# Minibinder edits against an IraD/Gp25-like protein

The target was a bacterial IraD/Gp25-like domain-containing protein, possibly a single domain of it. The binding site combined a helical surface with neighboring loops, and the binder was a helical miniprotein of 65 residues.

Target sequence: MSGNESFLGTGFSFPISVDNTGNIAQSRYENSIADSIHIILSTSRGERVMRPDFGCNLNDLVFAPNNARTLALAKHYVEEALTRWEHRIVLQDVSVQSDPDRENQINVKIRYLVRSVNTYFNMVYPFYLERGELDTQSQLG

Starting binder: MSFEELVRLFYEYLRRLQEYAGDLKAYARVVREQHAAAREMRKLGFSNRDLERAHRIAKRILARQ

On the target, the site included D60, L61, R69, T70 and L73 in helices, and F63 to P65, N67 and E130 to G132 in loops. Structures and binding effects here were all computed, and none was measured. Each variant was made from the current lead, initially the starting binder, and compared with it.

## L to Y at position 24

Changing L to Y at position 24 likely made a far poorer binder than the current lead. Binder L24, in helix 2, had packed against target L73, whereas the variant could not be placed reliably. The larger, more polar tyrosine may not have fitted this hydrophobic contact.

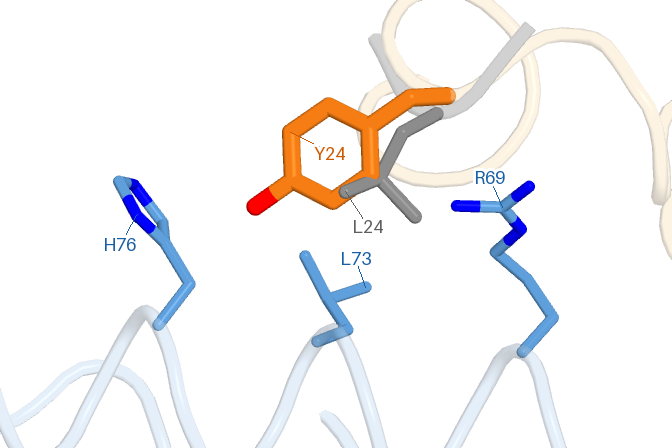
Binder L to Y at position 24 near target R69, L73 and H76, with the old side chain gray, the new one orange and target residues blue. Throughout, dashed lines are the polar contacts of just the one model drawn; the text follows the consensus of the predictions, so the two can differ.

## L to F at position 51

With L to F at position 51, the binder was predicted to underperform the current lead by a wide margin. Both side chains, in helix 3, lay against target F63, but the pose shifted. Binder Y13 gained contact with F63, while binder Q34 lost its packing and backbone hydrogen bond there, and binder E52 lost its bond to the target G132 backbone. The rigid ring probably crowded the space around F63.

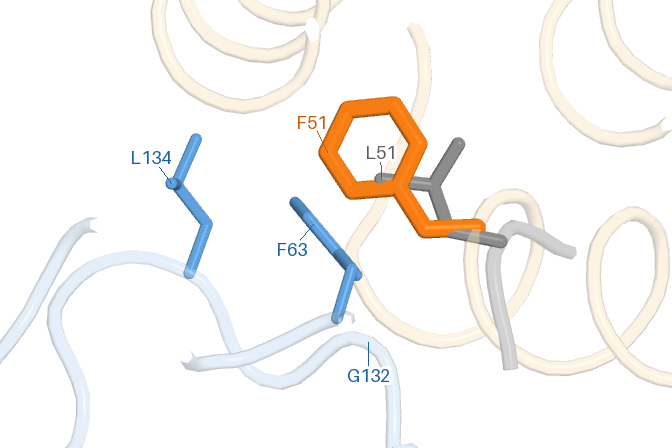
Binder L to F at position 51, with target F63, G132 and L134.

## L to R at position 51

When L to R at position 51 was introduced, the predicted complex was much weaker, with no dependable binding arrangement. A long, charged side chain was presumably a poor substitute for leucine's nonpolar contact with target F63.

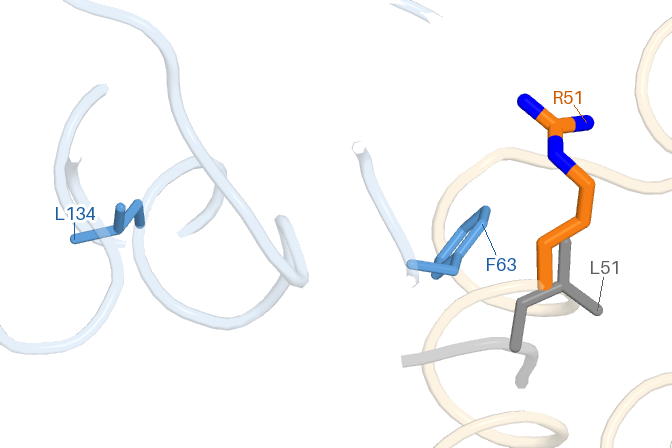
Binder L to R at position 51, with target F63 and L134.

## L to Y at position 14

Changing L to Y at position 14 gave a much weaker binder in the model. Binder L14, in helix 1, had only grazed target F63 and P65. Tyrosine hydrogen-bonded to the F63 backbone, but the pose moved. Binder H55 lost its own bond to that backbone, and binder Q34 and E52 stopped packing against target F63 and R131, respectively. The new bond apparently cost more than it supplied.

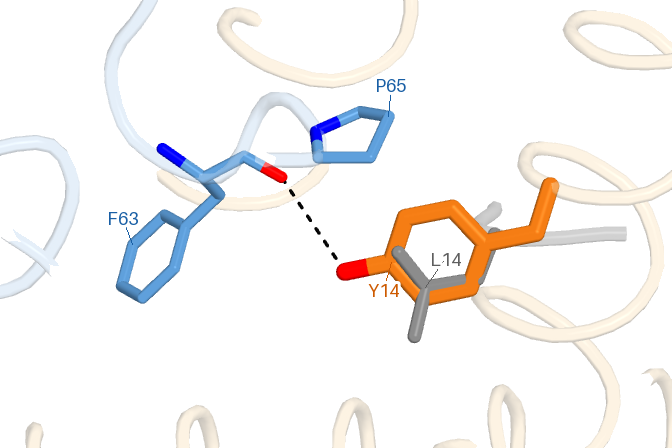
Binder L to Y at position 14, with target F63 and P65.

## E to F at position 52

The variant with E to F at position 52 was predicted to bind more tightly, and became the current lead. Binder E52, in helix 3, had rested on target R131 and G132 and hydrogen-bonded to the G132 backbone. Phenylalanine instead packed against target F63, E130, R131 and L140, while binder V31 traded target D60 for A64. The gain could have come from the added packing or from removing a negative charge near target E130.

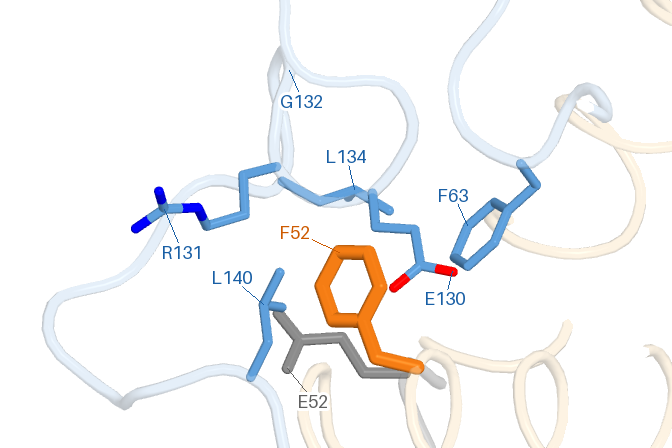
Binder E to F at position 52, with target F63, E130, R131, G132, L134 and L140.

## F to W at position 10

With F to W at position 10, the modelled complex seemed far more loosely bound. Binder F10, in helix 1, had packed on target F63, but the variant's placement was uncertain. Tryptophan kept the aromatic character, so its extra bulk was a plausible cause.

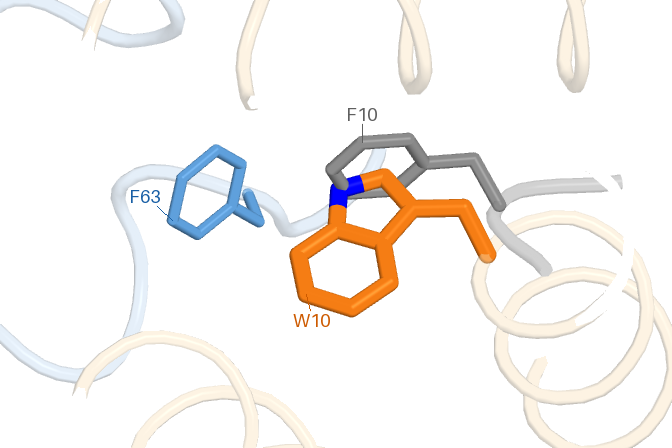
Binder F to W at position 10, with target F63.

## F to S at position 52

Changing F to S at position 52 likely left binding on par with the current lead, which kept F52. Serine gave up the ring's packing and hydrogen-bonded to the target R131 backbone, while binder N48 picked up contact with R131 and binder V31 regained target D60. That such different side chains served equally suggested the earlier gain owed something to removing glutamate.

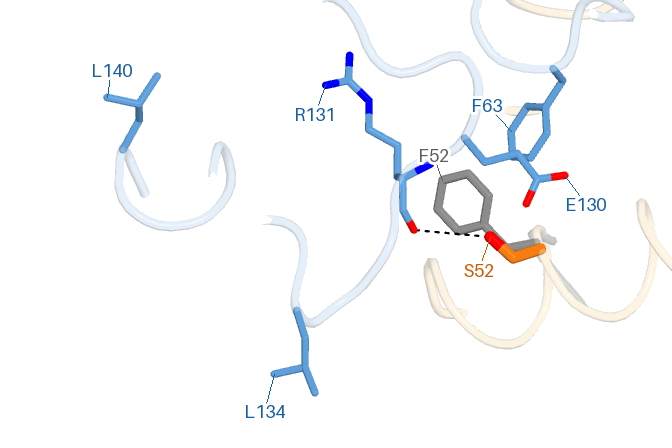
Binder F to S at position 52, with target F63, E130, R131, L134 and L140.

## Y to T at position 27

With Y to T at position 27, the binder fell far short of the current lead in the prediction, and had no reliable pose. Binder Y27, in helix 2, had hydrogen-bonded to target N67 and T70 and packed against R69 and L73. Threonine also carries a hydroxyl, but was probably too short to reach these partners.

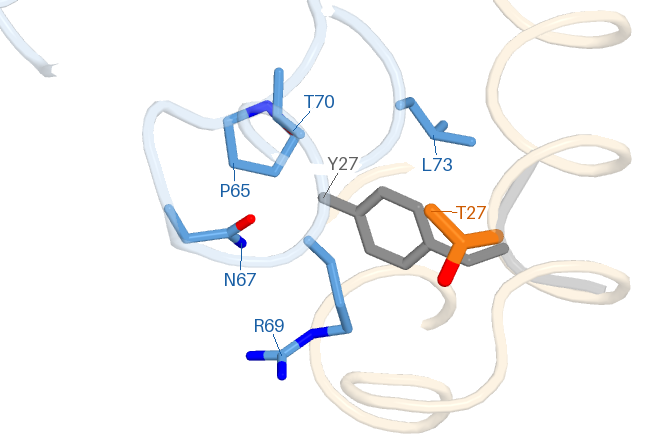
Binder Y to T at position 27, overlaid on the earlier design's pose, with target P65, N67, R69, T70 and L73.

## H to N at position 55

Introducing H to N at position 55 made the predicted complex tighter, and this variant became the current lead. In helix 3, asparagine kept histidine's packing and backbone hydrogen bond with target F63, but dropped its bond to target E130.

Contacts along helix 2 also changed. Binder V31 gained target D60 and L73 in place of A64, and binder Y27 left L73. Binder H35 gained target F63 but lost a bond to the target N59 backbone. The smaller amide may have let the helices settle better, though no single contact explained the gain.

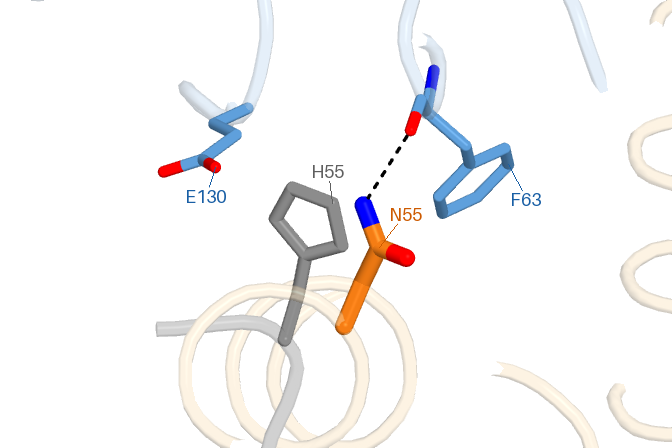
Binder H to N at position 55, with target F63 and E130.

## A to D at position 38

Once A to D at position 38 was introduced, predicted binding became far weaker, and no trustworthy pose emerged. Binder A38, in helix 2, had set its methyl group against target F63. Aspartate probably forced extra bulk and a charge into a snug, nonpolar spot.

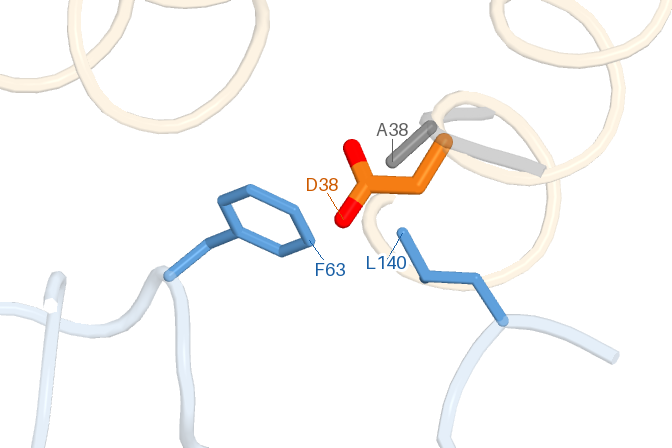
Binder A to D at position 38, overlaid on the earlier design's pose, with target F63 and L140.

## N to I at position 55

The variant with N to I at position 55 was predicted to bind much less tightly than the current lead. Isoleucine still packed against target F63, but its side chain could not hydrogen-bond to the backbone. Binder Q34 and K59 also lost their backbone bonds to target F63 and A64, respectively, and binder F10 lost contact with F63. Since histidine and asparagine both bonded to F63, this position appeared to need a polar group.

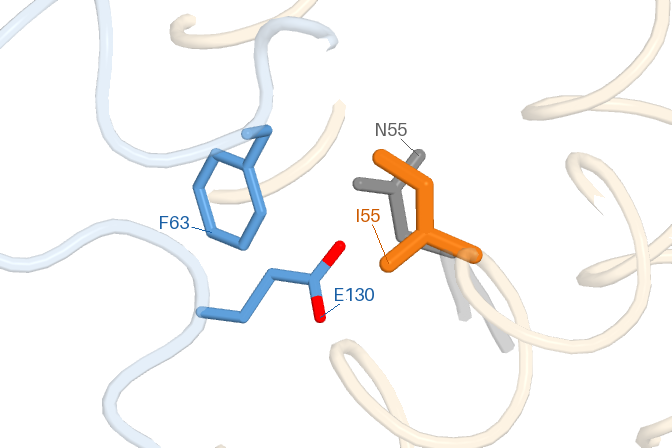
Binder N to I at position 55, with target F63 and E130.

## L to E at position 51

With L to E at position 51, the computed complex seemed much looser and its arrangement was unresolved. Glutamate replaced leucine's hydrophobic contact with target F63 by a charged group. Together with the arginine and phenylalanine variants, this suggested that both nonpolar character and leucine's shape mattered.

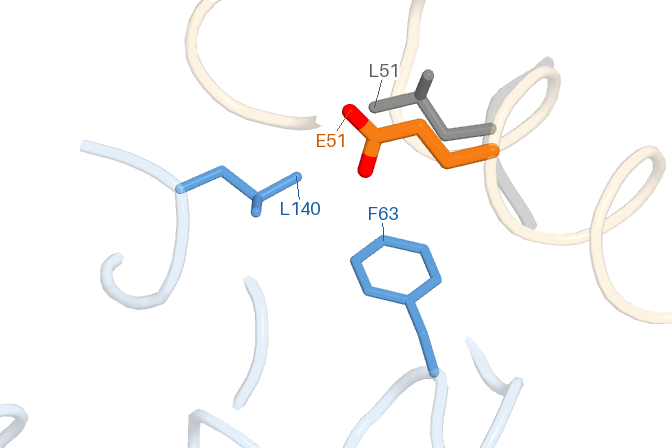
Binder L to E at position 51, overlaid on the earlier design's pose, with target F63 and L140.

## R to Y at position 32

Changing R to Y at position 32 likely gave a binder comparable to the current lead, and the edit was not kept. Binder R32, in helix 2, had formed a salt bridge with target D60, which tyrosine merely brushed. Binder K59 also stopped packing on target E130. The D60 bridge evidently added little, perhaps because water competed for the charges.

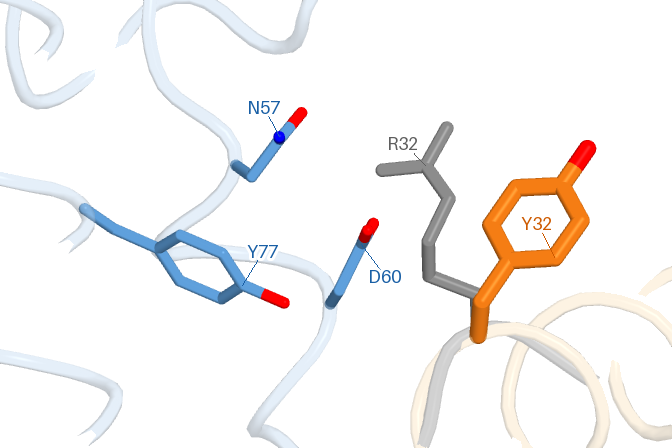
Binder R to Y at position 32, with target N57, D60 and Y77.

## Y to W at position 27

With Y to W at position 27, the binder was expected to underperform the current lead badly, and could not be positioned with confidence. Tryptophan offered a ring for packing on target R69, but was wider and lacked the hydroxyl that had bonded to target N67 and T70. Either difference could have been responsible.

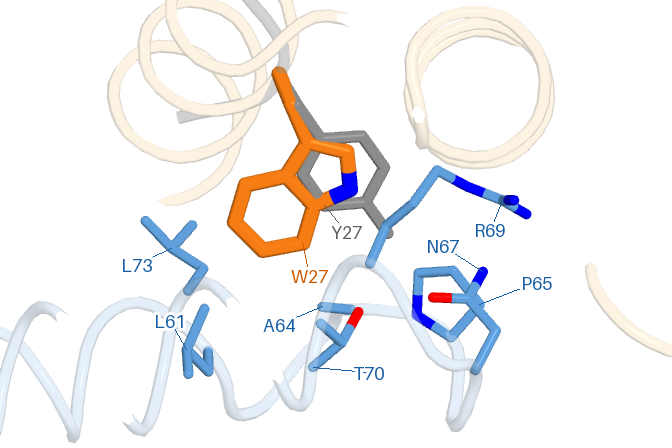
Binder Y to W at position 27, overlaid on the earlier design's pose, with target L61, A64, P65, N67, R69, T70 and L73.

## H to T at position 35

When H to T at position 35 was introduced, predicted binding was about the same, and the current lead kept H35. In helix 2, histidine had packed against target D60 and F63. Threonine lost the F63 contact, but kept D60 and hydrogen-bonded to its backbone. The loss and gain may have balanced.

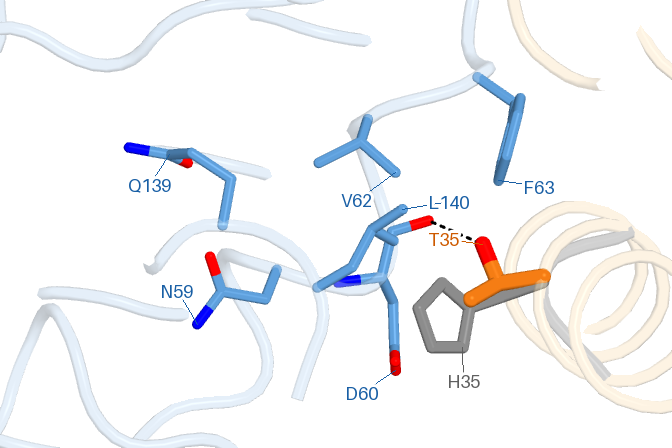
Binder H to T at position 35, with target N59, D60, V62, F63, Q139 and L140.

## Y to H at position 27

Changing Y to H at position 27 made a far weaker binder in the prediction, with no convincing pose. Histidine is both aromatic and polar, but shorter than tyrosine. All the substitutions here suggested a need for tyrosine's geometry, with the ring on target R69 and the hydroxyl reaching target N67 and T70.

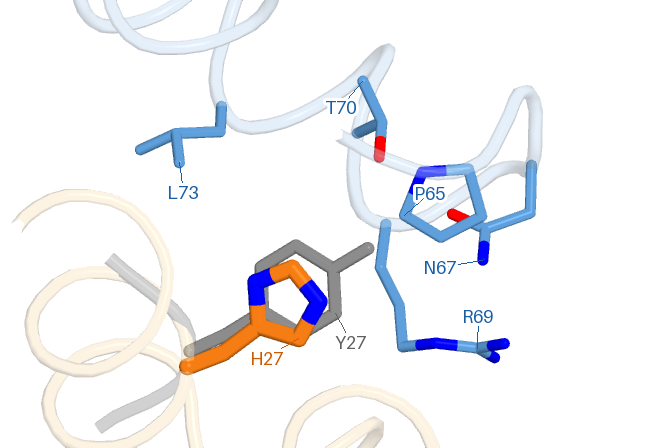
Binder Y to H at position 27, overlaid on the earlier design's pose, with target P65, N67, R69, T70 and L73.

## K to L at position 59

The variant with K to L at position 59 was predicted to bind far less tightly than the current lead. Binder K59, in helix 3, had packed and formed a salt bridge with target E130, and hydrogen-bonded to the target A64 backbone. Leucine only packed on target P65, and binder H35 lost contact with target F63. Lysine's long, charged side chain probably mattered because it engaged both loops.

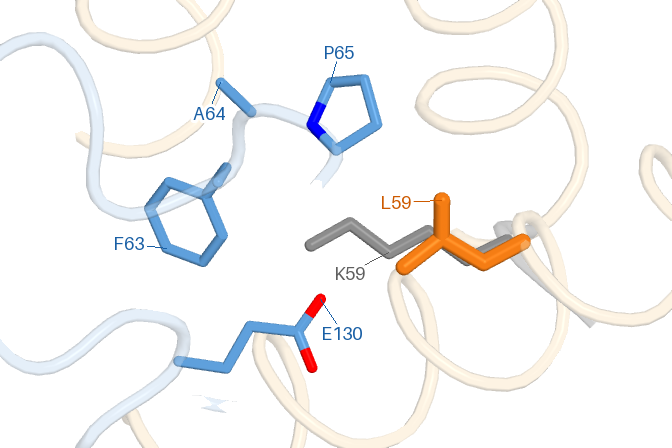
Binder K to L at position 59, with target F63, A64, P65 and E130.

## Final design

The best design overall carried E to F at position 52 and H to N at position 55. It was predicted to bind far better than the starting binder, with a confidently modelled interface.

Final binder: MSFEELVRLFYEYLRRLQEYAGDLKAYARVVREQHAAAREMRKLGFSNRDLFRANRIAKRILARQ

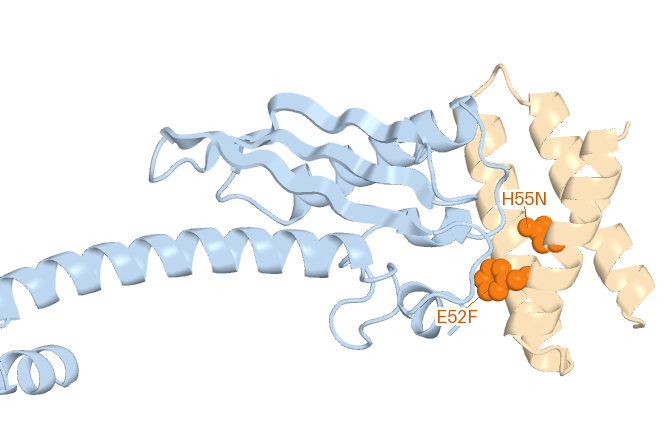
The whole final complex, with the target pale blue, the binder pale orange and side chains that differ from the start as orange spheres.

## What the target wants from a binder

The predictions favored a close nonpolar fit around target F63, supplied by binder F10, A38 and L51. They also favored polar side chains reaching that loop's backbone: binder Q34 and N55 for F63, and binder K59 for A64, with its charge paired to target E130. On the helical surface, they favored tyrosine at binder position 27 for target N67, R69 and T70, and leucine at position 24 against target L73.

Binder positions 32, 35 and 52 were more tolerant, although glutamate was disfavored at 52. The predictions argued against larger rings at binder positions 10, 14, 24 and 51, charges at 38 and 51, and nonpolar replacements at 55 and 59.